Our target was bacterial acyl carrier protein.

Target sequence: MEKKEIESRIKKVVAHVLKLDEEEITQDANFIFDLGADSMQSMLLIAAFEEEFDIEMDVEKAQEVQTIGGAVDFIAEYL

Starting nanobody, numbered sequentially along the chain: EVQLVESGGGVVQPGRSLRLSCAASGFTARLYGIHWVRQAPGKGLEWIGNIIIANILNYNPSLKSLVTISRDDSTNTLYLQMNSLRAEDTAIYYCARSRGIEDQFSTNIDGLGSWGKGTLVTVSS

Predicted starting complex, target first:
């Protein structure tokens, strides 16, 4: 799967879970500091990514991912 | 398609135990909030409890000592164990999924998405 497709799907998931416009979500956006995710929402994002991509992620490592671009790279390794 | 199918209902004597099953398909059950809800004859819906991500369990305080919720991830199936059944536990028992992954911390019945058809439990001598 191309990283552009992964990025597009990640942005749709993030926009839905965090109640944001997709246009506000850039590759360098930080989940916490730029997008406003709290600890509960971070757990929900991980679950939503697992559902979206049909994968089972290492939650401890997934929680260390800070940016949209980092999430693209992280998820790409499962695909 | 998202489906939830309850089974295990039937007629049981007071004081006995019963385990209900909820077979989930079309989604990964461990990622959503899955709720058990019942409706006694002539009554409104009563929330029993749920299981959400990280295997967190929440119960209606009035029923907490009588019921146990569990999930088998390998079969994508939820269970409701009920003990020391009474006549007032006669009801249709439903399982229902949170509308989305992001809604699973709510216990509000009005916000649930997909519902099973229910299984009837009759507690009678």
């Amino acid at each position: 799967m191309e990283k552009k497709e992964i990025e597009s799907r990640i942005k749709k998931v993030v926009a839905h879970v965090l109640k944001l416009d997709e246009e506000e979500i850039t590759q360098d956006a930080n989940f916490i500091f730029d997008l406003g995710a709290d600890s509960m929402q971070s757990m929900l994002l991980i679950a939503a990514f697992e559902e979206e991509f049909d994968i089972e992620m290492d939650v401890e490592k997934a929680q260390e991912v800070q940016t949209i671009g980092g999430a693209v790279d992280f998820i790409a390794e499962y695909l | 398609e998202v489906q939830l199918v309850e089974s295990g209902g039937g007629v049981v004597q007071p004081g006995r135990s019963l385990r209900l099953s909820c077979a989930a398909s079309g989604f990964t059950a461990r990622l959503y909030g899955i709720h058990w809800v019942r409706q006694a004859p002539g009554k409104g819906l009563e929330w029993i409890g749920n299981i959400i991500i990280a295997n967190i369990l929440n119960y209606n305080p009035s029923l907490k000592s009588l019921v146990t919720i569990s999930r088998d991830d390998s079969t994508n199936t939820l269970y409701l164990q009920m003990n020391s059944l009474r006549a007032e536990d006669t009801a249709i028992y439903y399982c229902a999924r949170s509308r989305g992954i992001e809604d699973q911390f709510s216990t509000n019945i009005d916000g649930l998405g997909s519902w099973g058809k229910g299984t009837l439990v009759t507690v009678s001598s």

All the structures and binding outcomes here were predicted by computer rather than measured.

## Trial 1: Ile53Met

With Ile53Met, the binder was predicted to hold the target far less tightly than the starting sequence, our first working design. Ile53, in CDR2, had rested against the target's Met43, whereas the variant could not be placed reliably. Methionine is also hydrophobic, so its extra length and flexibility may have been the trouble.

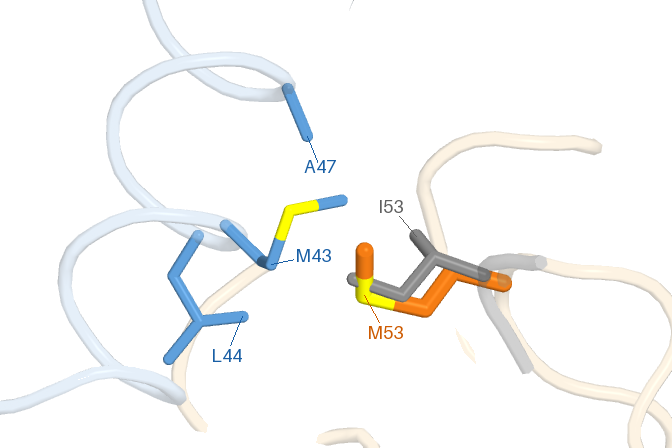
Ile53Met is shown with the old side chain in gray, the new one in orange, and target residues Met43, Leu44 and Ala47 in blue. In every panel, a dashed line is a polar contact in that particular model; only those that persist from model to model count as bonds in the text.

## Trial 2: Arg30Asn/Ile101Arg

The Arg30Asn/Ile101Arg variant was predicted to lose much of its affinity. In CDR1, Arg30 had formed a salt bridge with the target's Glu50 and leaned on Glu56. In CDR3, Ile101 had covered the target's Ala47, Ala48 and Glu51. No dependable complex emerged, and either the lost charge pair or a charged group over those small alanines could have been responsible.

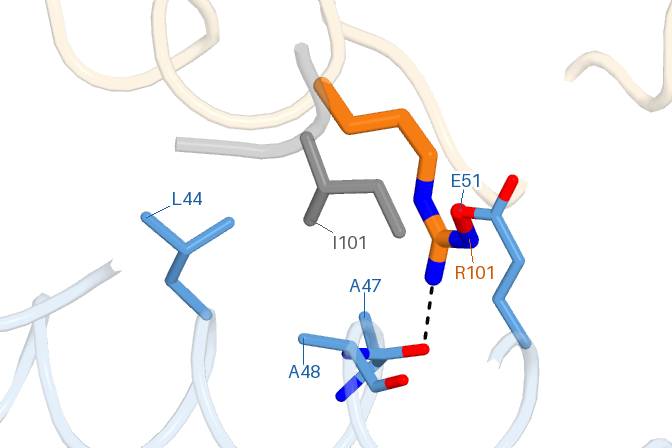
Ile101Arg is shown with target residues Leu44, Ala47, Ala48 and Glu51.

## Trial 3: Arg30Lys

For Arg30Lys, expected binding was far weaker than the working design's. The positive charge was still there, yet the binder had no clear position on the target. This suggested that the contacts with the target's Glu50 and Glu56 depended on arginine's longer reach or its broad guanidinium group.

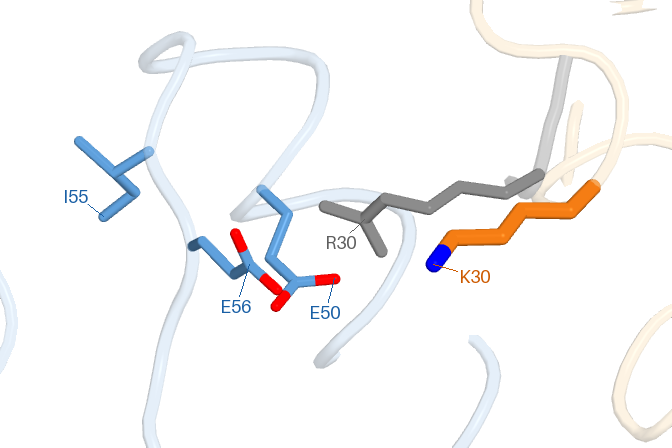
Arg30Lys appears beside target residues Glu50, Ile55 and Glu56.

## Trial 4: Ile53Arg

Ile53Arg sent predicted affinity sharply down. A long, charged side chain replaced the hydrophobic one that had met the target's Met43, and the modelled arrangement became unreliable. Taken with the methionine result, this hinted that position 53 had little room for length.

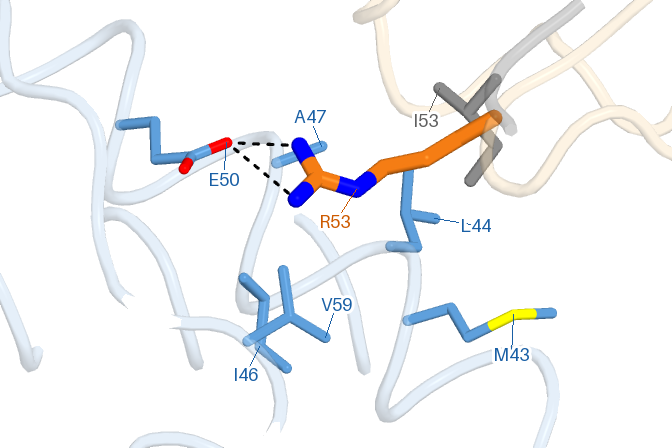
Ile53Arg is drawn among target residues Met43, Leu44, Ile46, Ala47, Glu50 and Val59.

## Trial 5: Arg30Ser/Ile101Leu

With Arg30Ser/Ile101Leu, the modelled binder held on far less tightly and found no convincing fit. Serine could not reproduce the salt bridge to the target's Glu50, and leucine offered a different shape to its Ala47 and Ala48. Losing Arg30 might have been enough, so we could not judge leucine separately.

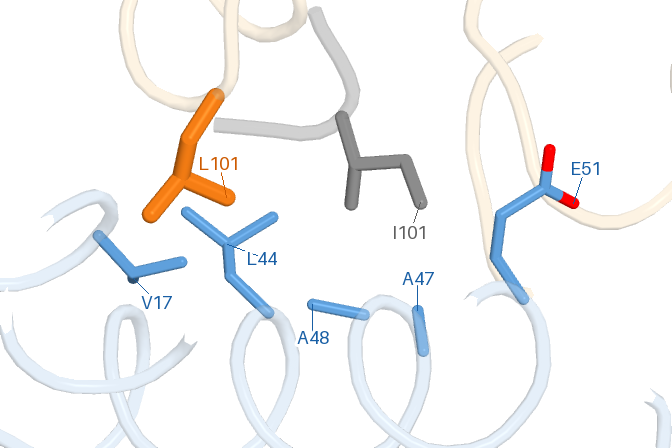
Ile101Leu is overlaid on the working design's pose, near target residues Val17, Leu44, Ala47, Ala48 and Glu51.

## Trial 6: Arg30Lys/Phe105Arg

The Arg30Lys/Phe105Arg variant lost predicted affinity. Phe105, in CDR3, had lain against the target's Met40 and Leu44, a greasy patch that seemed an unlikely home for a charge. But Arg30Lys had done badly alone, and with no trustworthy complex to inspect, we could not pin the loss on Arg105.

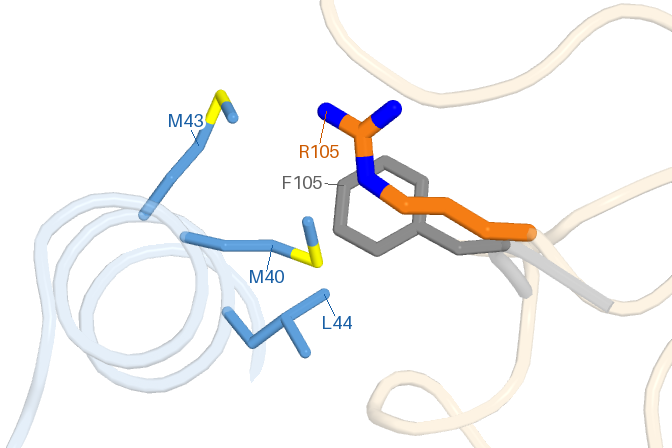
Phe105Arg is superimposed on the working design's pose, beside target residues Met40, Met43 and Leu44.

## Trial 7: Thr28Arg

For Thr28Arg, expected binding was on par with the working design's. Thr28, in CDR1, had only grazed the target's Glu51. Arginine lay along the target's loop residues Asp54 and Ile55, hydrogen-bonded to their backbone and formed a salt bridge with Asp54. The contacts did not explain why this brought no gain, and the starting sequence remained the working design.

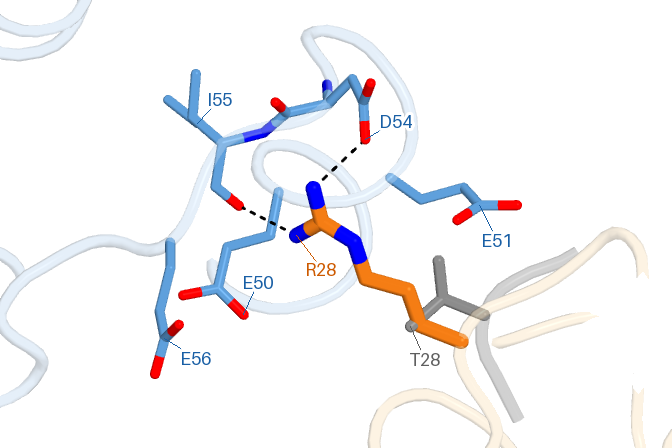
Thr28Arg is shown with target residues Glu50, Glu51, Asp54, Ile55 and Glu56.

## Trial 8: Ile53Val

Ile53Val moved predicted affinity up, and it entered the working design. Where isoleucine had pressed on the target's Met43, valine lightly brushed Met43, Leu44 and Ala47. Valine keeps the branched, hydrophobic character with one carbon fewer, so it may have let the surrounding loops settle more comfortably. That reading also fitted the losses with the longer methionine and arginine.

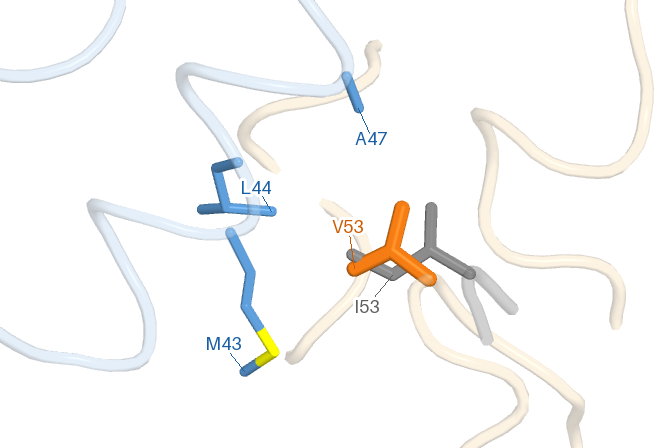
Ile53Val appears beside target residues Met43, Leu44 and Ala47.

## Trial 9: Tyr32Phe/Glu102Arg

With Tyr32Phe/Glu102Arg, the binder was predicted to bind far less tightly than the new working design. Tyr32, in CDR1, had hydrogen-bonded to the target's Glu51, and Glu102, in CDR3, to its His16. One mutation removed a hydroxyl and the other reversed a charge. Either could have accounted for the lack of a credible complex.

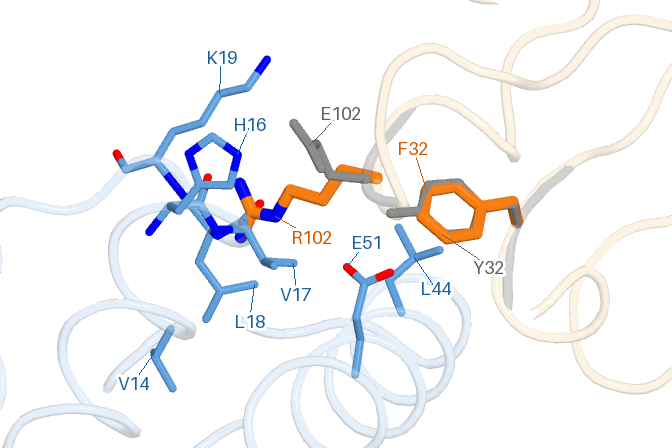
Tyr32Phe/Glu102Arg is overlaid on the working design's pose, with target residues including His16, Val17 and Glu51.

## Trial 10: Leu31Tyr/Ala54Gly

The Leu31Tyr/Ala54Gly variant suffered a large loss of computed affinity, and its placement was uncertain. Leu31, in CDR1, had nestled against the target's Ala47, Glu50 and Glu51, while Ala54, in CDR2, had just skimmed the target's Met43. Tyrosine may have been too bulky against that helix, although this trial could not separate its effect from glycine's.

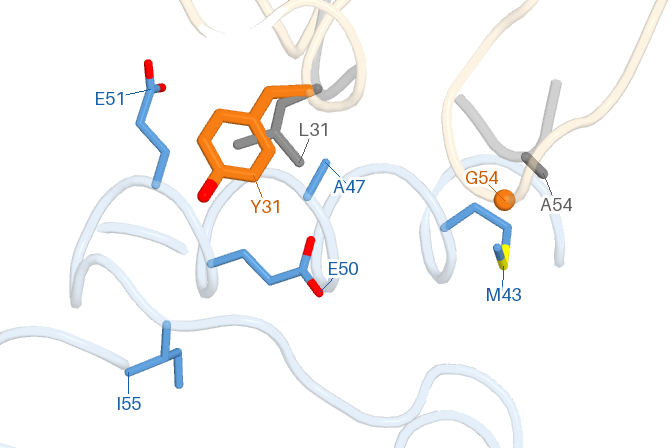
Leu31Tyr/Ala54Gly is drawn with target residues Met43, Ala47, Glu50, Glu51 and Ile55.

## Trial 11: Asp110Gly/Gly113Asp

For Asp110Gly/Gly113Asp, expected binding was far weaker, with no well-defined complex. Neither CDR3 residue had made lasting contact with the target, so the interface offered no direct explanation. Moving a glycine and a charge might have reshaped the loop that carried the binder's Ile101 and Phe105.

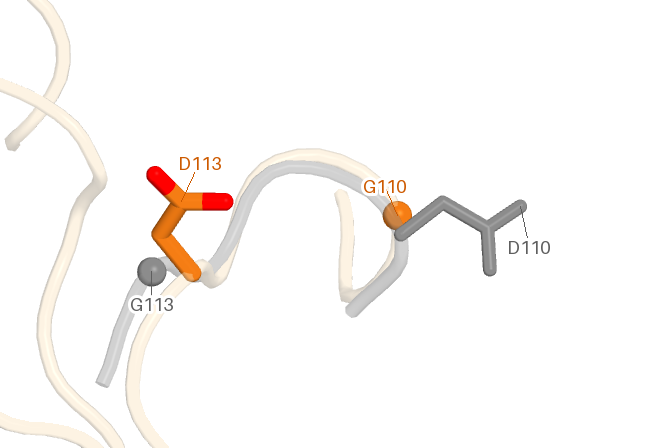
Asp110Gly/Gly113Asp is shown with no target residue near enough to draw.

## Trial 12: Ala54Glu/Phe105Val

Ala54Glu/Phe105Val brought predicted affinity down steeply and left the binding geometry unresolved. The binder's Ala54 had sat at the edge of the target's Met43, and Phe105 had by now covered the target's Met40, Met43 and Leu44. A charge beside that hydrophobic surface, a much smaller side chain over it, or both could have caused the drop.

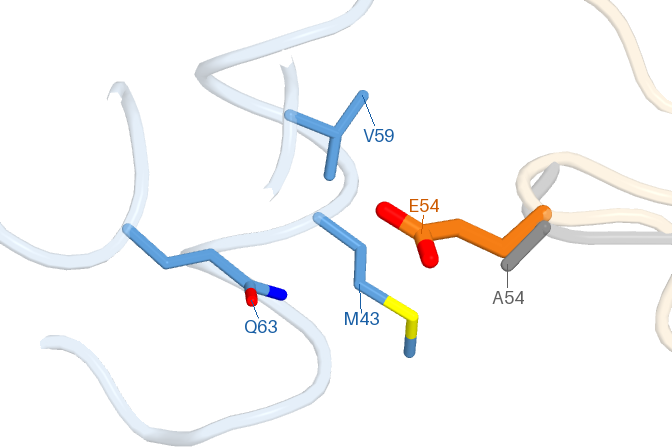
Ala54Glu is superimposed on the working design's pose, near target residues Met43, Val59 and Gln63.

## Trial 13: Leu31Pro/Val53Pro

With Leu31Pro/Val53Pro, the modelled binder gripped far less tightly and could not be positioned with confidence. Both residues had faced the target's helical surface, Leu31 at Ala47, Glu50 and Glu51, and Val53 more lightly around Met43. Proline restricts the backbone and lacks an amide hydrogen, so either loop may have been distorted.

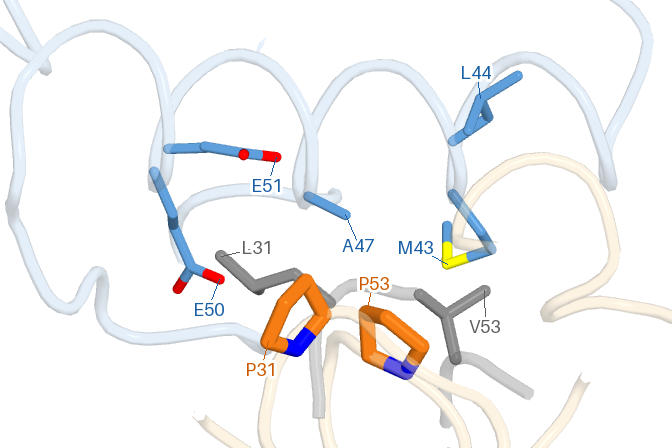
Leu31Pro/Val53Pro appears with target residues Met43, Leu44, Ala47, Glu50 and Glu51.

## Trial 14: Thr28Arg/Ala54Gly

The Thr28Arg/Ala54Gly variant gained predicted affinity, and both mutations joined Val53 in the working design. Thr28 had lacked a consistent partner, whereas Arg28 formed a salt bridge with the target's Asp54 and hydrogen-bonded to the backbone of its Glu50 and Ile55. The binder's Gly54, like the alanine before it, only grazed the target's Met43.

Thr28Arg had been neutral on its own, but that was before Val53 arrived, so neither mutation could claim the gain. Glycine's acceptability here did point toward tyrosine as the likelier problem in trial 10.

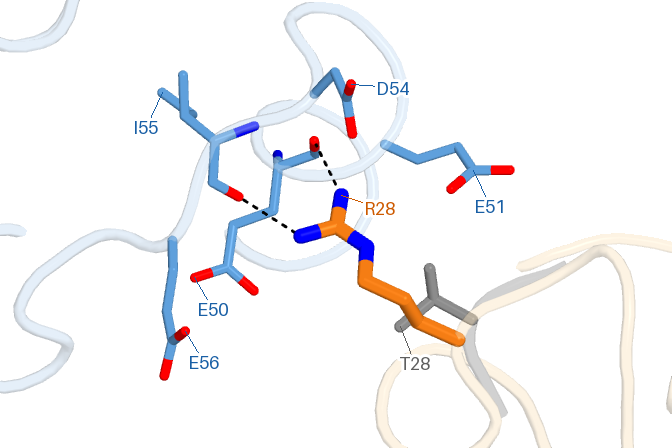
Thr28Arg is drawn beside target residues Glu50, Glu51, Asp54, Ile55 and Glu56.

## Trial 15: Gln104Ala

For Gln104Ala, expected binding was far weaker than the working design's. Gln104, in CDR3, had rested on the target's Leu44, and trimming it to a methyl group left no reliable complex. Glutamine is polar at its tip, but its carbon stem can pack against a leucine, and alanine was probably too short to do so.

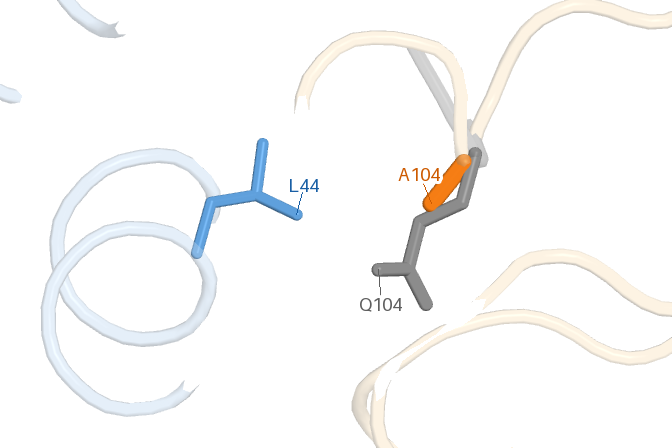
Gln104Ala is shown next to the target's Leu44.

## Trial 16: Arg28Lys/Phe105Ile

Arg28Lys/Phe105Ile raised predicted affinity, and both mutations were carried into the working design. Lys28 kept the salt bridge to the target's Asp54 without arginine's backbone hydrogen bonds. Ile105 lay against the target's Met40, where phenylalanine had reached Leu44 as well. These sparser contacts did not explain the improvement, and neither mutation was tested alone.

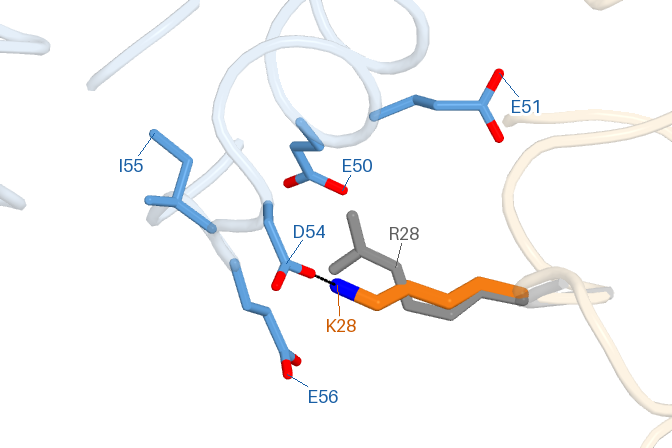
Arg28Lys appears with target residues Glu50, Glu51, Asp54, Ile55 and Glu56.

## What the predictions favored

The best design overall came from trial 16. It carried Thr28Lys/Ile53Val/Ala54Gly/Phe105Ile relative to the start, had a confidently modelled interface, and was predicted to bind far more strongly.

Its sequence was: EVQLVESGGGVVQPGRSLRLSCAASGFKARLYGIHWVRQAPGKGLEWIGNIIVGNILNYNPSLKSLVTISRDDSTNTLYLQMNSLRAEDTAIYYCARSRGIEDQISTNIDGLGSWGKGTLVTVSS

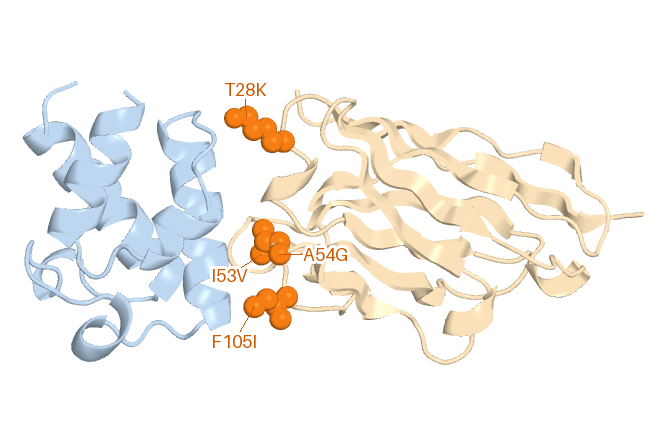
The whole final complex is shown with the target in pale blue, the binder in pale orange, and the side chains that differ from the start as orange spheres.

So what did this target want? Along its acidic stretch, the predictions favored positive charges and hydrogen-bond donors from CDR1. In the best design, Arg30 paired with the target's Glu50 and Glu56, Lys28 with its Asp54, and Tyr32 hydrogen-bonded to its Glu51. Position 30 appeared to need arginine specifically, while position 28 accepted either basic residue, although adding arginine there alone gave no gain.

Over the target's helical surface, the predictions favored modestly sized hydrophobic side chains: the binder's Leu31 and Ile101 around Ala47, Val53 on Met43 with a small neighbor at position 54, and Ile105 on Met40. Gln104 covered the target's Leu44, and Glu102 supplied a hydrogen bond to its His16.

The clearest things to avoid, on the evidence of single mutations, were long side chains at binder position 53, lysine at 30 and alanine at 104. Paired mutations gave more tentative warnings against a bulky ring at 31, proline at 31 or 53, charge at 54 or 101, and disturbing the hydrogen bonds from 32 and 102. The predictions also favored leaving the binder's Asp110 and Gly113 in place, even though neither steadily touched the target.